The target is ThiS from Bacteroidota, a small sulfur carrier protein of thiamine biosynthesis. The site, approached here by a nanobody, consists of a helix, the loop leading into it and a second loop nearby. All structures and changes in binding described here are predicted, and none is measured.

Target sequence: MEILLNNKPDKIEGFKKLTVKELLNLKKYTYKMLIVRVNDKTVKSDDYEKTYIKEGDNVAVIHLMTGG

Starting nanobody: QVQLVESGGGSVQAGGSLRLSCAASGQTSKLLLLGWFRQAPGKEREGVAALRVYGGITYYADSVKGRFTVSLDNAKNTVYLQMNSLKPEDTALYYCAAAKKIDDDNPLGLNRDYWGQGTQVTVSA

This is the structural model for those sequences.
Amino acid sequence: MEILLNNKPDKIEGFKKLTVKELLNLKKYTYKMLIVRVNDKTVKSDDYEKTYIKEGDNVAVIHLMTGG
Amino acid sequence: QVQLVESGGGSVQAGGSLRLSCAASGQTSKLLLLGWFRQAPGKEREGVAALRVYGGITYYADSVKGRFTVSLDNAKNTVYLQMNSLKPEDTALYYCAAAKKIDDDNPLGLNRDYWGQGTQVTVSA
């Protein structure tokens, strides 16, 4: 499948859809302070396991680097 | 290539418990779905439980829901099947299997890229 990830096309092999949690683990976005949006809707960490990403979705993952 | 080695099979009386292990080795980074299948004598192989590697989503056959639990230890590349409240009809050769693709319509289906050799589970009345 293909998505827009941080404004760049990204091809994800072996999925027709995946959860936000799966995307974060696959991309190794395991930082403590993340903002995640799917199609301009913010996804809270409690919802990572139940929020799906599908073909053509616009996904933003922003690492908040405050304090190092 | 990927190798899957099952262990933990054995004989137990009805109502008992067993825990199966499946150690994965080789190029495991592309595996997306791990699971357990079983085949009783004279029956077709059937999906028992499966787990999505990166998300932890699990799937169970109706016949085992509430009794069996699939889990993954990423540090050891090992998938487990905890089998509780065992019944004689659970007697089968149990196989570990892995896939590089997820079929959301049939997550317990037989379309797997890698198979173990199986471990026998026998449940006596």

Residues are numbered sequentially along each chain, not by an antibody scheme. In the starting binder, L32 of CDR1 rests on target G14 and F15. In CDR2, R52 forms a salt bridge with target E22 and a hydrogen bond to the K17 backbone, while Y54 lies along the target helix. In CDR3, K101 and I102 meet target G14, and D104 leans on target K17. Each step changes the parent sequence, meaning the best design so far.

Against the target, L32I/R52N makes for a far worse predicted binder in step 1. No reliable bound structure emerges. Asparagine is shorter than arginine and uncharged, so losing the salt bridge to target E22 is a plausible cause, though the altered branching at binder position 32 may also matter.

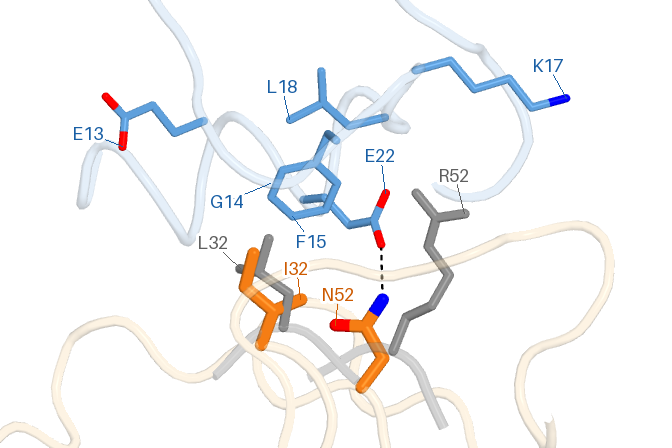
L32I/R52N near target G14, F15, K17 and E22, with old side chains gray, new ones orange and target residues blue. Dashes in these pictures mark polar contacts in a single prediction; some don't hold up in repeat predictions, and the text doesn't count them.

In step 2, where Y54L/I57P is made, predicted affinity climbs. Leucine keeps tyrosine's contacts with target E22, N25 and L26, including a backbone hydrogen bond to N25, and proline settles against target Y52, which isoleucine only brushed. Binder R52 now packs against target E22, and the binder's G55 backbone hydrogen-bonds to target T19. A smaller side chain and a stiffer loop may together seat CDR2 better. Both changes enter the parent sequence.

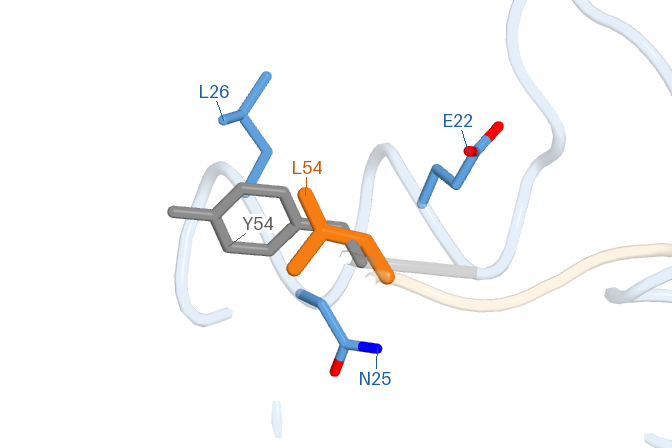
Y54L beside target E22, N25 and L26.

Step 3 assesses G56K/D104W, and this variant is predicted to bind far less strongly than the parent sequence. Binder G56 had skimmed target T19 and E49, and D104 had rested on target K17. The variant cannot be placed with confidence, perhaps because both replacements are much bulkier.

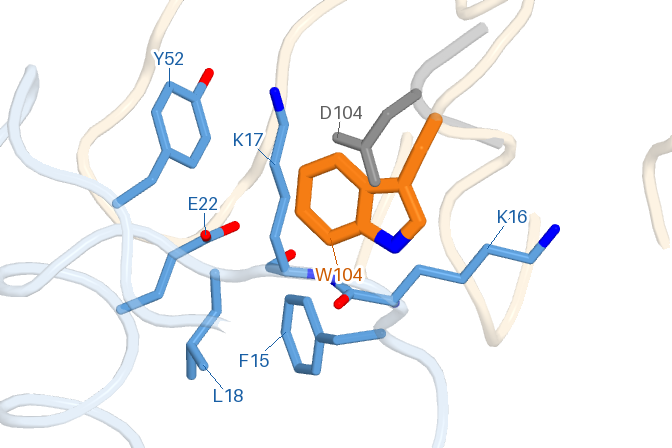
D104W, laid onto the parent's pose, near target F15, K16 and K17.

With G55A/D104S in step 4, predicted affinity falls. Serine still meets target K17. Alanine touches target K21, but the backbone hydrogen bond to target T19 is gone, as is the packing of binder R52 on target E22. The loop may need glycine's flexibility, although the lost charge at 104 could contribute.

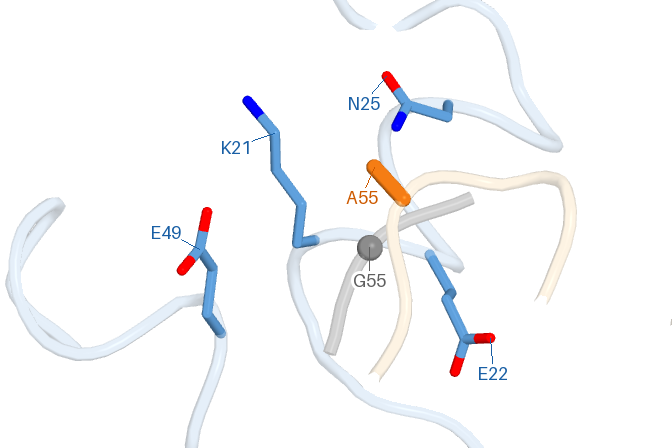
G55A near target K21, E22 and N25.

With L32F in place in step 5, modelled binding rises. Phenylalanine keeps leucine's contacts with target G14 and F15 and also reaches L26. The larger ring probably covers more of the hydrophobic surface between the target's loop and helix. L32F is carried forward.

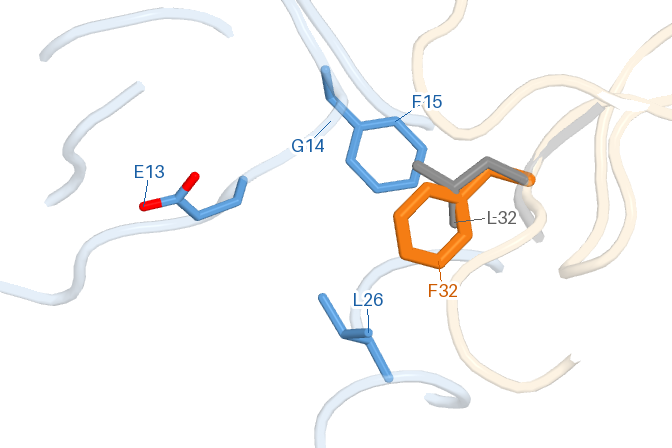
L32F beside target G14, F15 and L26.

In step 6, the L54A/G55S variant's predicted affinity is far lower than the parent's. No dependable pose is found. Alanine removes most of the side chain that lay on the target helix, and serine may disturb the backbone that bonded to target T19.

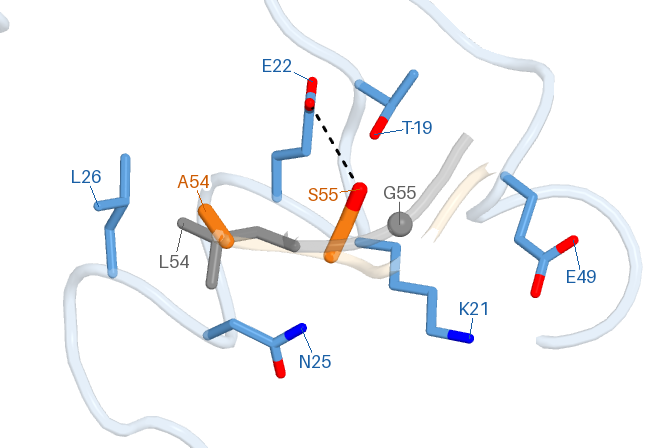
L54A/G55S near target T19, E22, N25 and L26.

L54H/K100H, in step 7, makes for a much worse binder by prediction. Binder H54 keeps leucine's contacts with target E22, N25 and L26, and position 100 still only grazes target G14. The contacts do not explain the loss, though polar histidine may suit the helix surface less well.

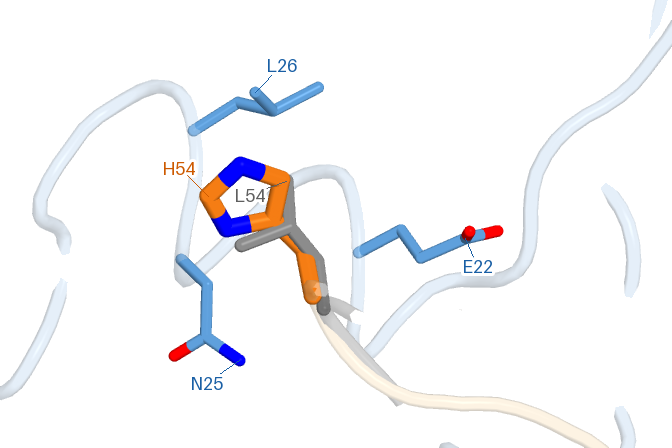
L54H beside target E22, N25 and L26.

Where G56V/P57Y is made, in step 8, computed affinity drops steeply. Valine hardly touches the target. Tyrosine, replacing a lightly engaged proline, packs against target T19, E22 and E49 and hydrogen-bonds to T19 and the E49 backbone. Yet binder G55 loses its bond to target T19, and R52 its packing on target E22. New contacts apparently need not repay the ones they displace.

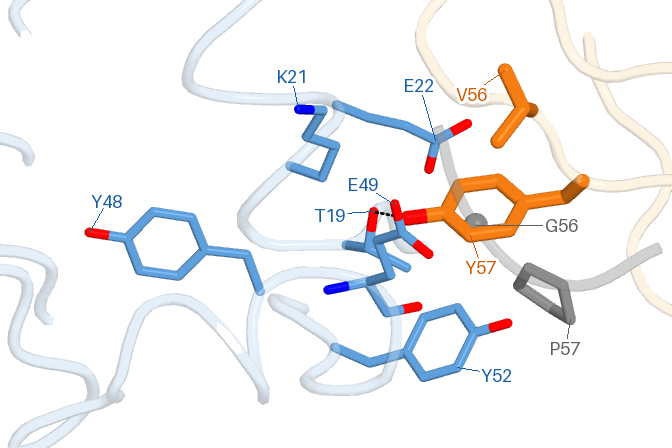
G56V/P57Y near target T19, E22, E49 and Y52.

Step 9 assesses L54I/D104T, which is expected to bind far more weakly than the parent sequence. No convincing complex emerges to show what becomes of the contacts with the target's helix and K17. Both new residues branch next to the backbone, which may fit poorly at either position.

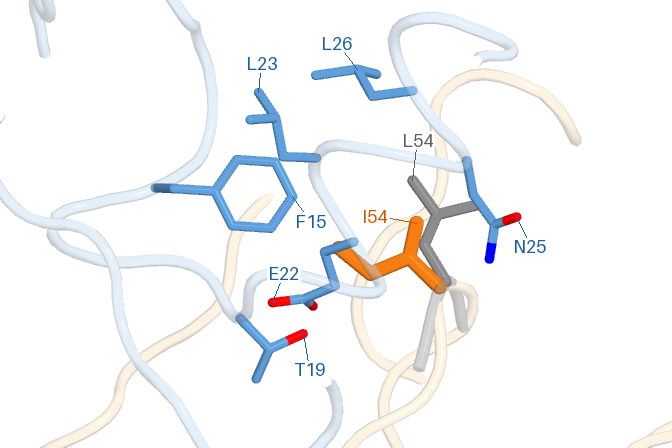
L54I, laid onto the parent's pose, near target E22, N25 and L26.

With K100N in step 10, predicted affinity stays about where it was. Lysine and asparagine alike only brush target G14, consistent with a position at the edge of the interface. The parent sequence keeps K100.

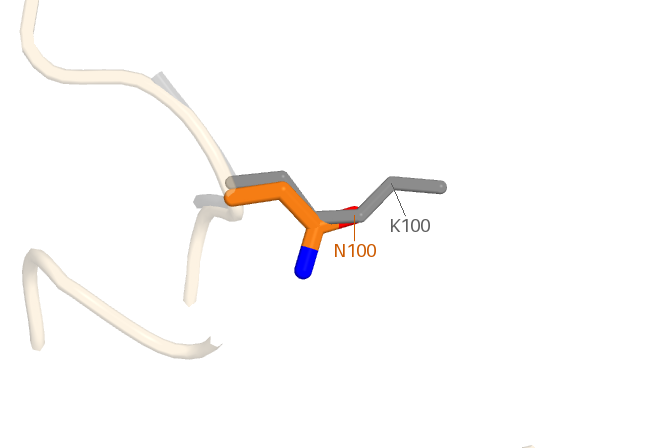
K100N, with no target residue close enough to draw.

With P57M in place in step 11, modelled binding falls sharply. Methionine, like proline, touches target E49 and Y52 lightly, but other contacts shift. Binder L54 gains target F15, while F32 loses target G14 and R52 loses both its hydrogen bond to target K17 and its packing on E22. This suggests that proline matters mainly by shaping CDR2.

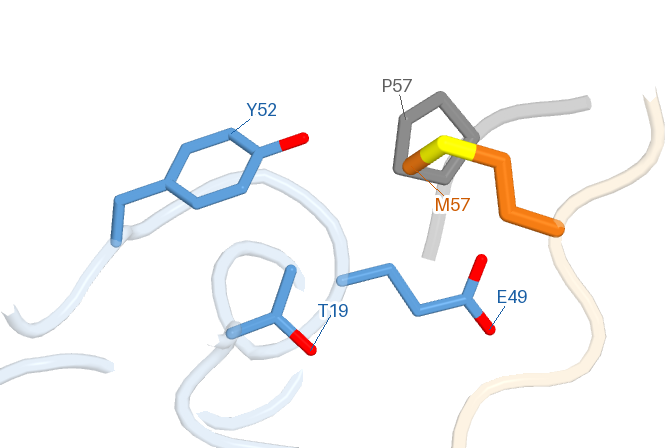
P57M near target T19, E49 and Y52.

In step 12, the D104W variant's computed affinity is far lower than the parent's. It yields no reliable pose, and this time the change stands alone. A large aromatic ring seems a poor substitute for a small acid beside the target's positively charged K16 and K17.

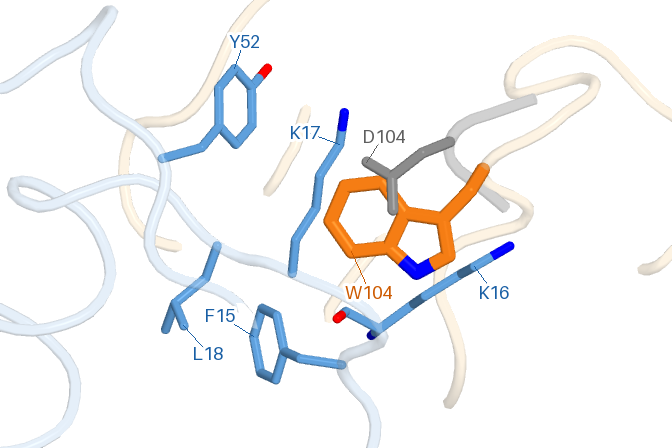
D104W near target F15, K16 and K17.

Against the target, Y59G/R112K makes for a better predicted binder in step 13. Binder Y59 had only grazed target Y52, and glycine makes no lasting contact, nor does either residue at 112. The contacts do not explain the gain, and neither change can be credited alone. Both join the parent sequence.

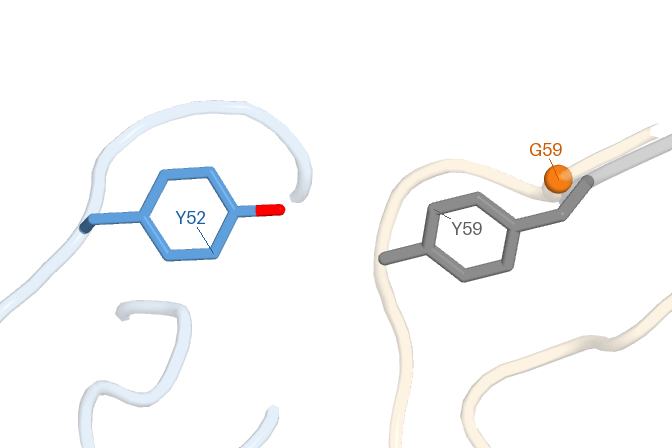
Y59G near target Y52.

Where L54Y/G56D is made, in step 14, predicted affinity drops a long way. Tyrosine trades target L26 for K21, and its backbone bond moves from target N25 to T19, while aspartate barely reaches target Y52. Binder F32 and R52 find new contacts, but F32 leaves target G14, G55 leaves target T19 and P57 leaves target Y52. The binder appears to shift into a poorer seat.

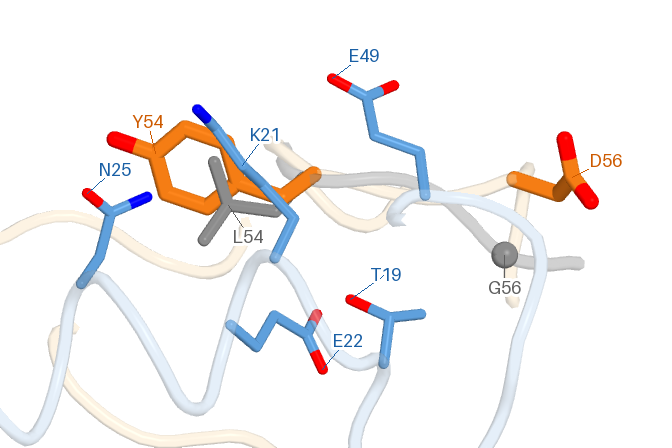
L54Y/G56D, with the old binder laid onto the new pose, near target T19, K21, E22 and N25.

Step 15 assesses L54F/D105R, and the variant binds far less strongly in the prediction. Phenylalanine likewise moves from target L26 toward K21 and T19. Binder F32 slides from target G14 and F15 onto E22 and N25, and R52 stops packing on target E22. Position 105 only skims target K16 before and after, although arginine brings a like charge.

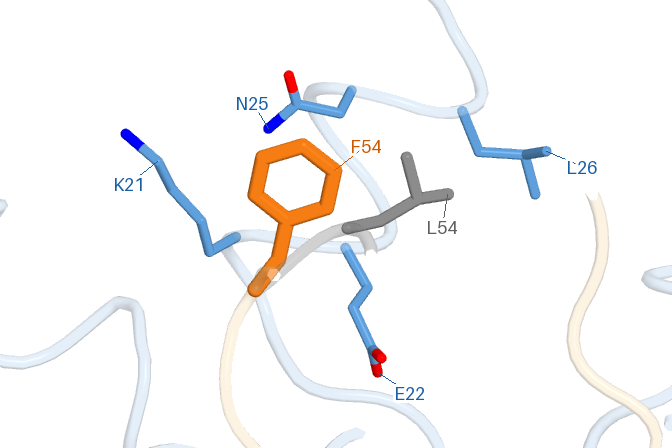
L54F near target K21, E22, N25 and L26.

With K100N in step 16, now on the parent carrying Y59G/R112K, predicted affinity falls. Position 100 still barely meets target G14. Binder I102 gains a backbone hydrogen bond with target K16 and D105 a salt bridge with target K17, but F32 loses target G14 and D104 loses target K17. A change that is neutral in one background can evidently be costly in another.

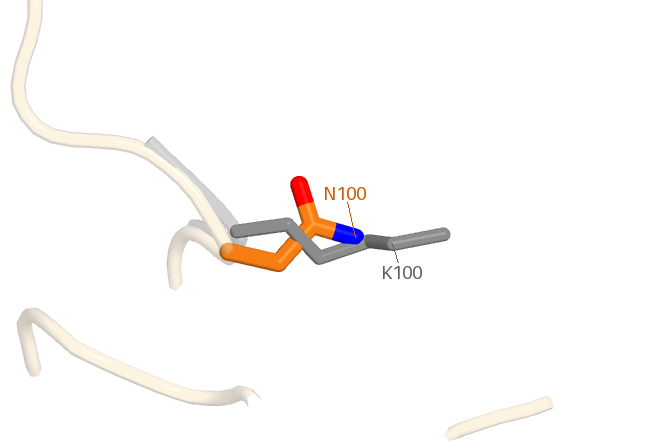
K100N, with no target residue within drawing range.

With L54S/D104Y in place in step 17, computed binding falls steeply. The variant has no trustworthy pose. Serine offers little nonpolar surface to the target helix, and tyrosine puts a bulky ring where aspartate met target K17, so either could be responsible.

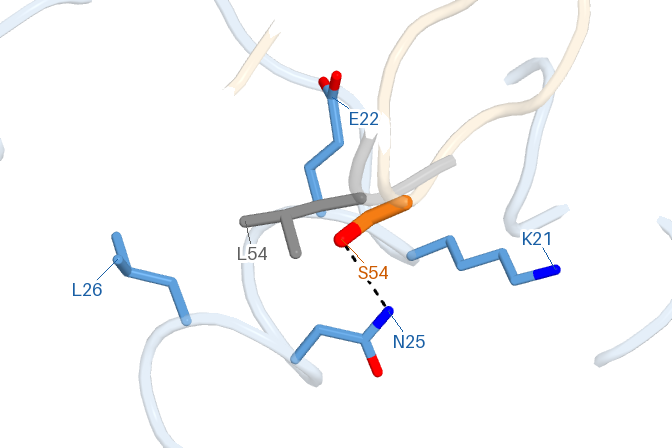
L54S near target E22, N25 and L26.

In step 18, the F32L/G56D variant's predicted affinity is much lower than the parent's. Leucine keeps target G14 and F15 but gives up L26. Aspartate, where glycine made little contact, forms a salt bridge with target K21 but sits near the like charge of target E49. Binder G55 and P57 lose their holds on target T19 and Y52, so the new bridge seems to be outweighed.

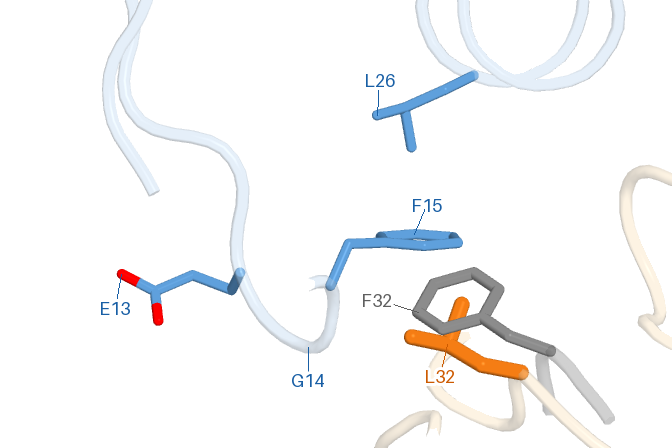
F32L near target G14, F15 and L26.

L54F alone, in step 19, makes for a far worse predicted binder. The ring again leaves target L26 for K21, and the backbone bond switches from target N25 to T19. Binder F32 drifts from target G14 toward the helix, G55 loses target T19 and R52 loses its packing on target E22, although D104 gains a bond to the target's K16 backbone. This one change suffices to rearrange the interface, probably because the ring does not fit where leucine sits.

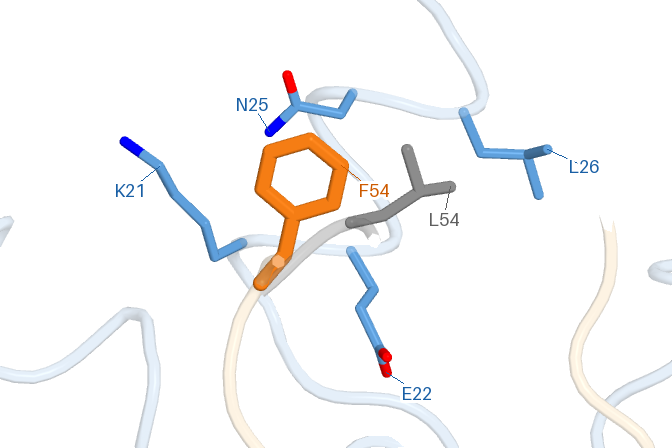
L54F beside target K21, E22, N25 and L26.

The best design overall is that of step 13. It carries L32F/Y54L/I57P/Y59G/R112K, has a confidently modelled interface and is predicted to bind far better than the starting nanobody.

Final sequence: QVQLVESGGGSVQAGGSLRLSCAASGQTSKLFLLGWFRQAPGKEREGVAALRVLGGPTGYADSVKGRFTVSLDNAKNTVYLQMNSLKPEDTALYYCAAAKKIDDDNPLGLNKDYWGQGTQVTVSA

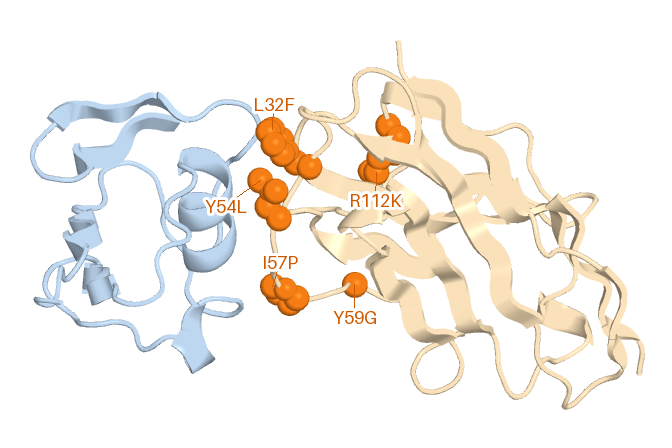
The final complex, with the target pale blue, the binder pale orange and side chains that differ from the start as orange spheres.

For this target, the predictions favor phenylalanine at binder position 32, spanning target G14, F15 and L26, and leucine at 54, lying on target E22, N25 and L26. Around these, they favor keeping arginine at 52 for target E22 and the K17 backbone, glycine at 55 for the backbone bond to target T19, and proline at 57 beside target Y52. In CDR3, K101 and I102 hold the target loop at G14 and F15, and a small acidic residue at 104 suits target K17. G59 and K112 are favored as a pair, for no evident structural reason.

The predictions disfavor phenylalanine at binder position 54, methionine at 57 and tryptophan at 104, each tested alone. Every other replacement of L54, G55, G56 or D104 also fares worse, though always alongside a second change. Above all, they disfavor new contacts that come at the cost of those already made by F32 and CDR2.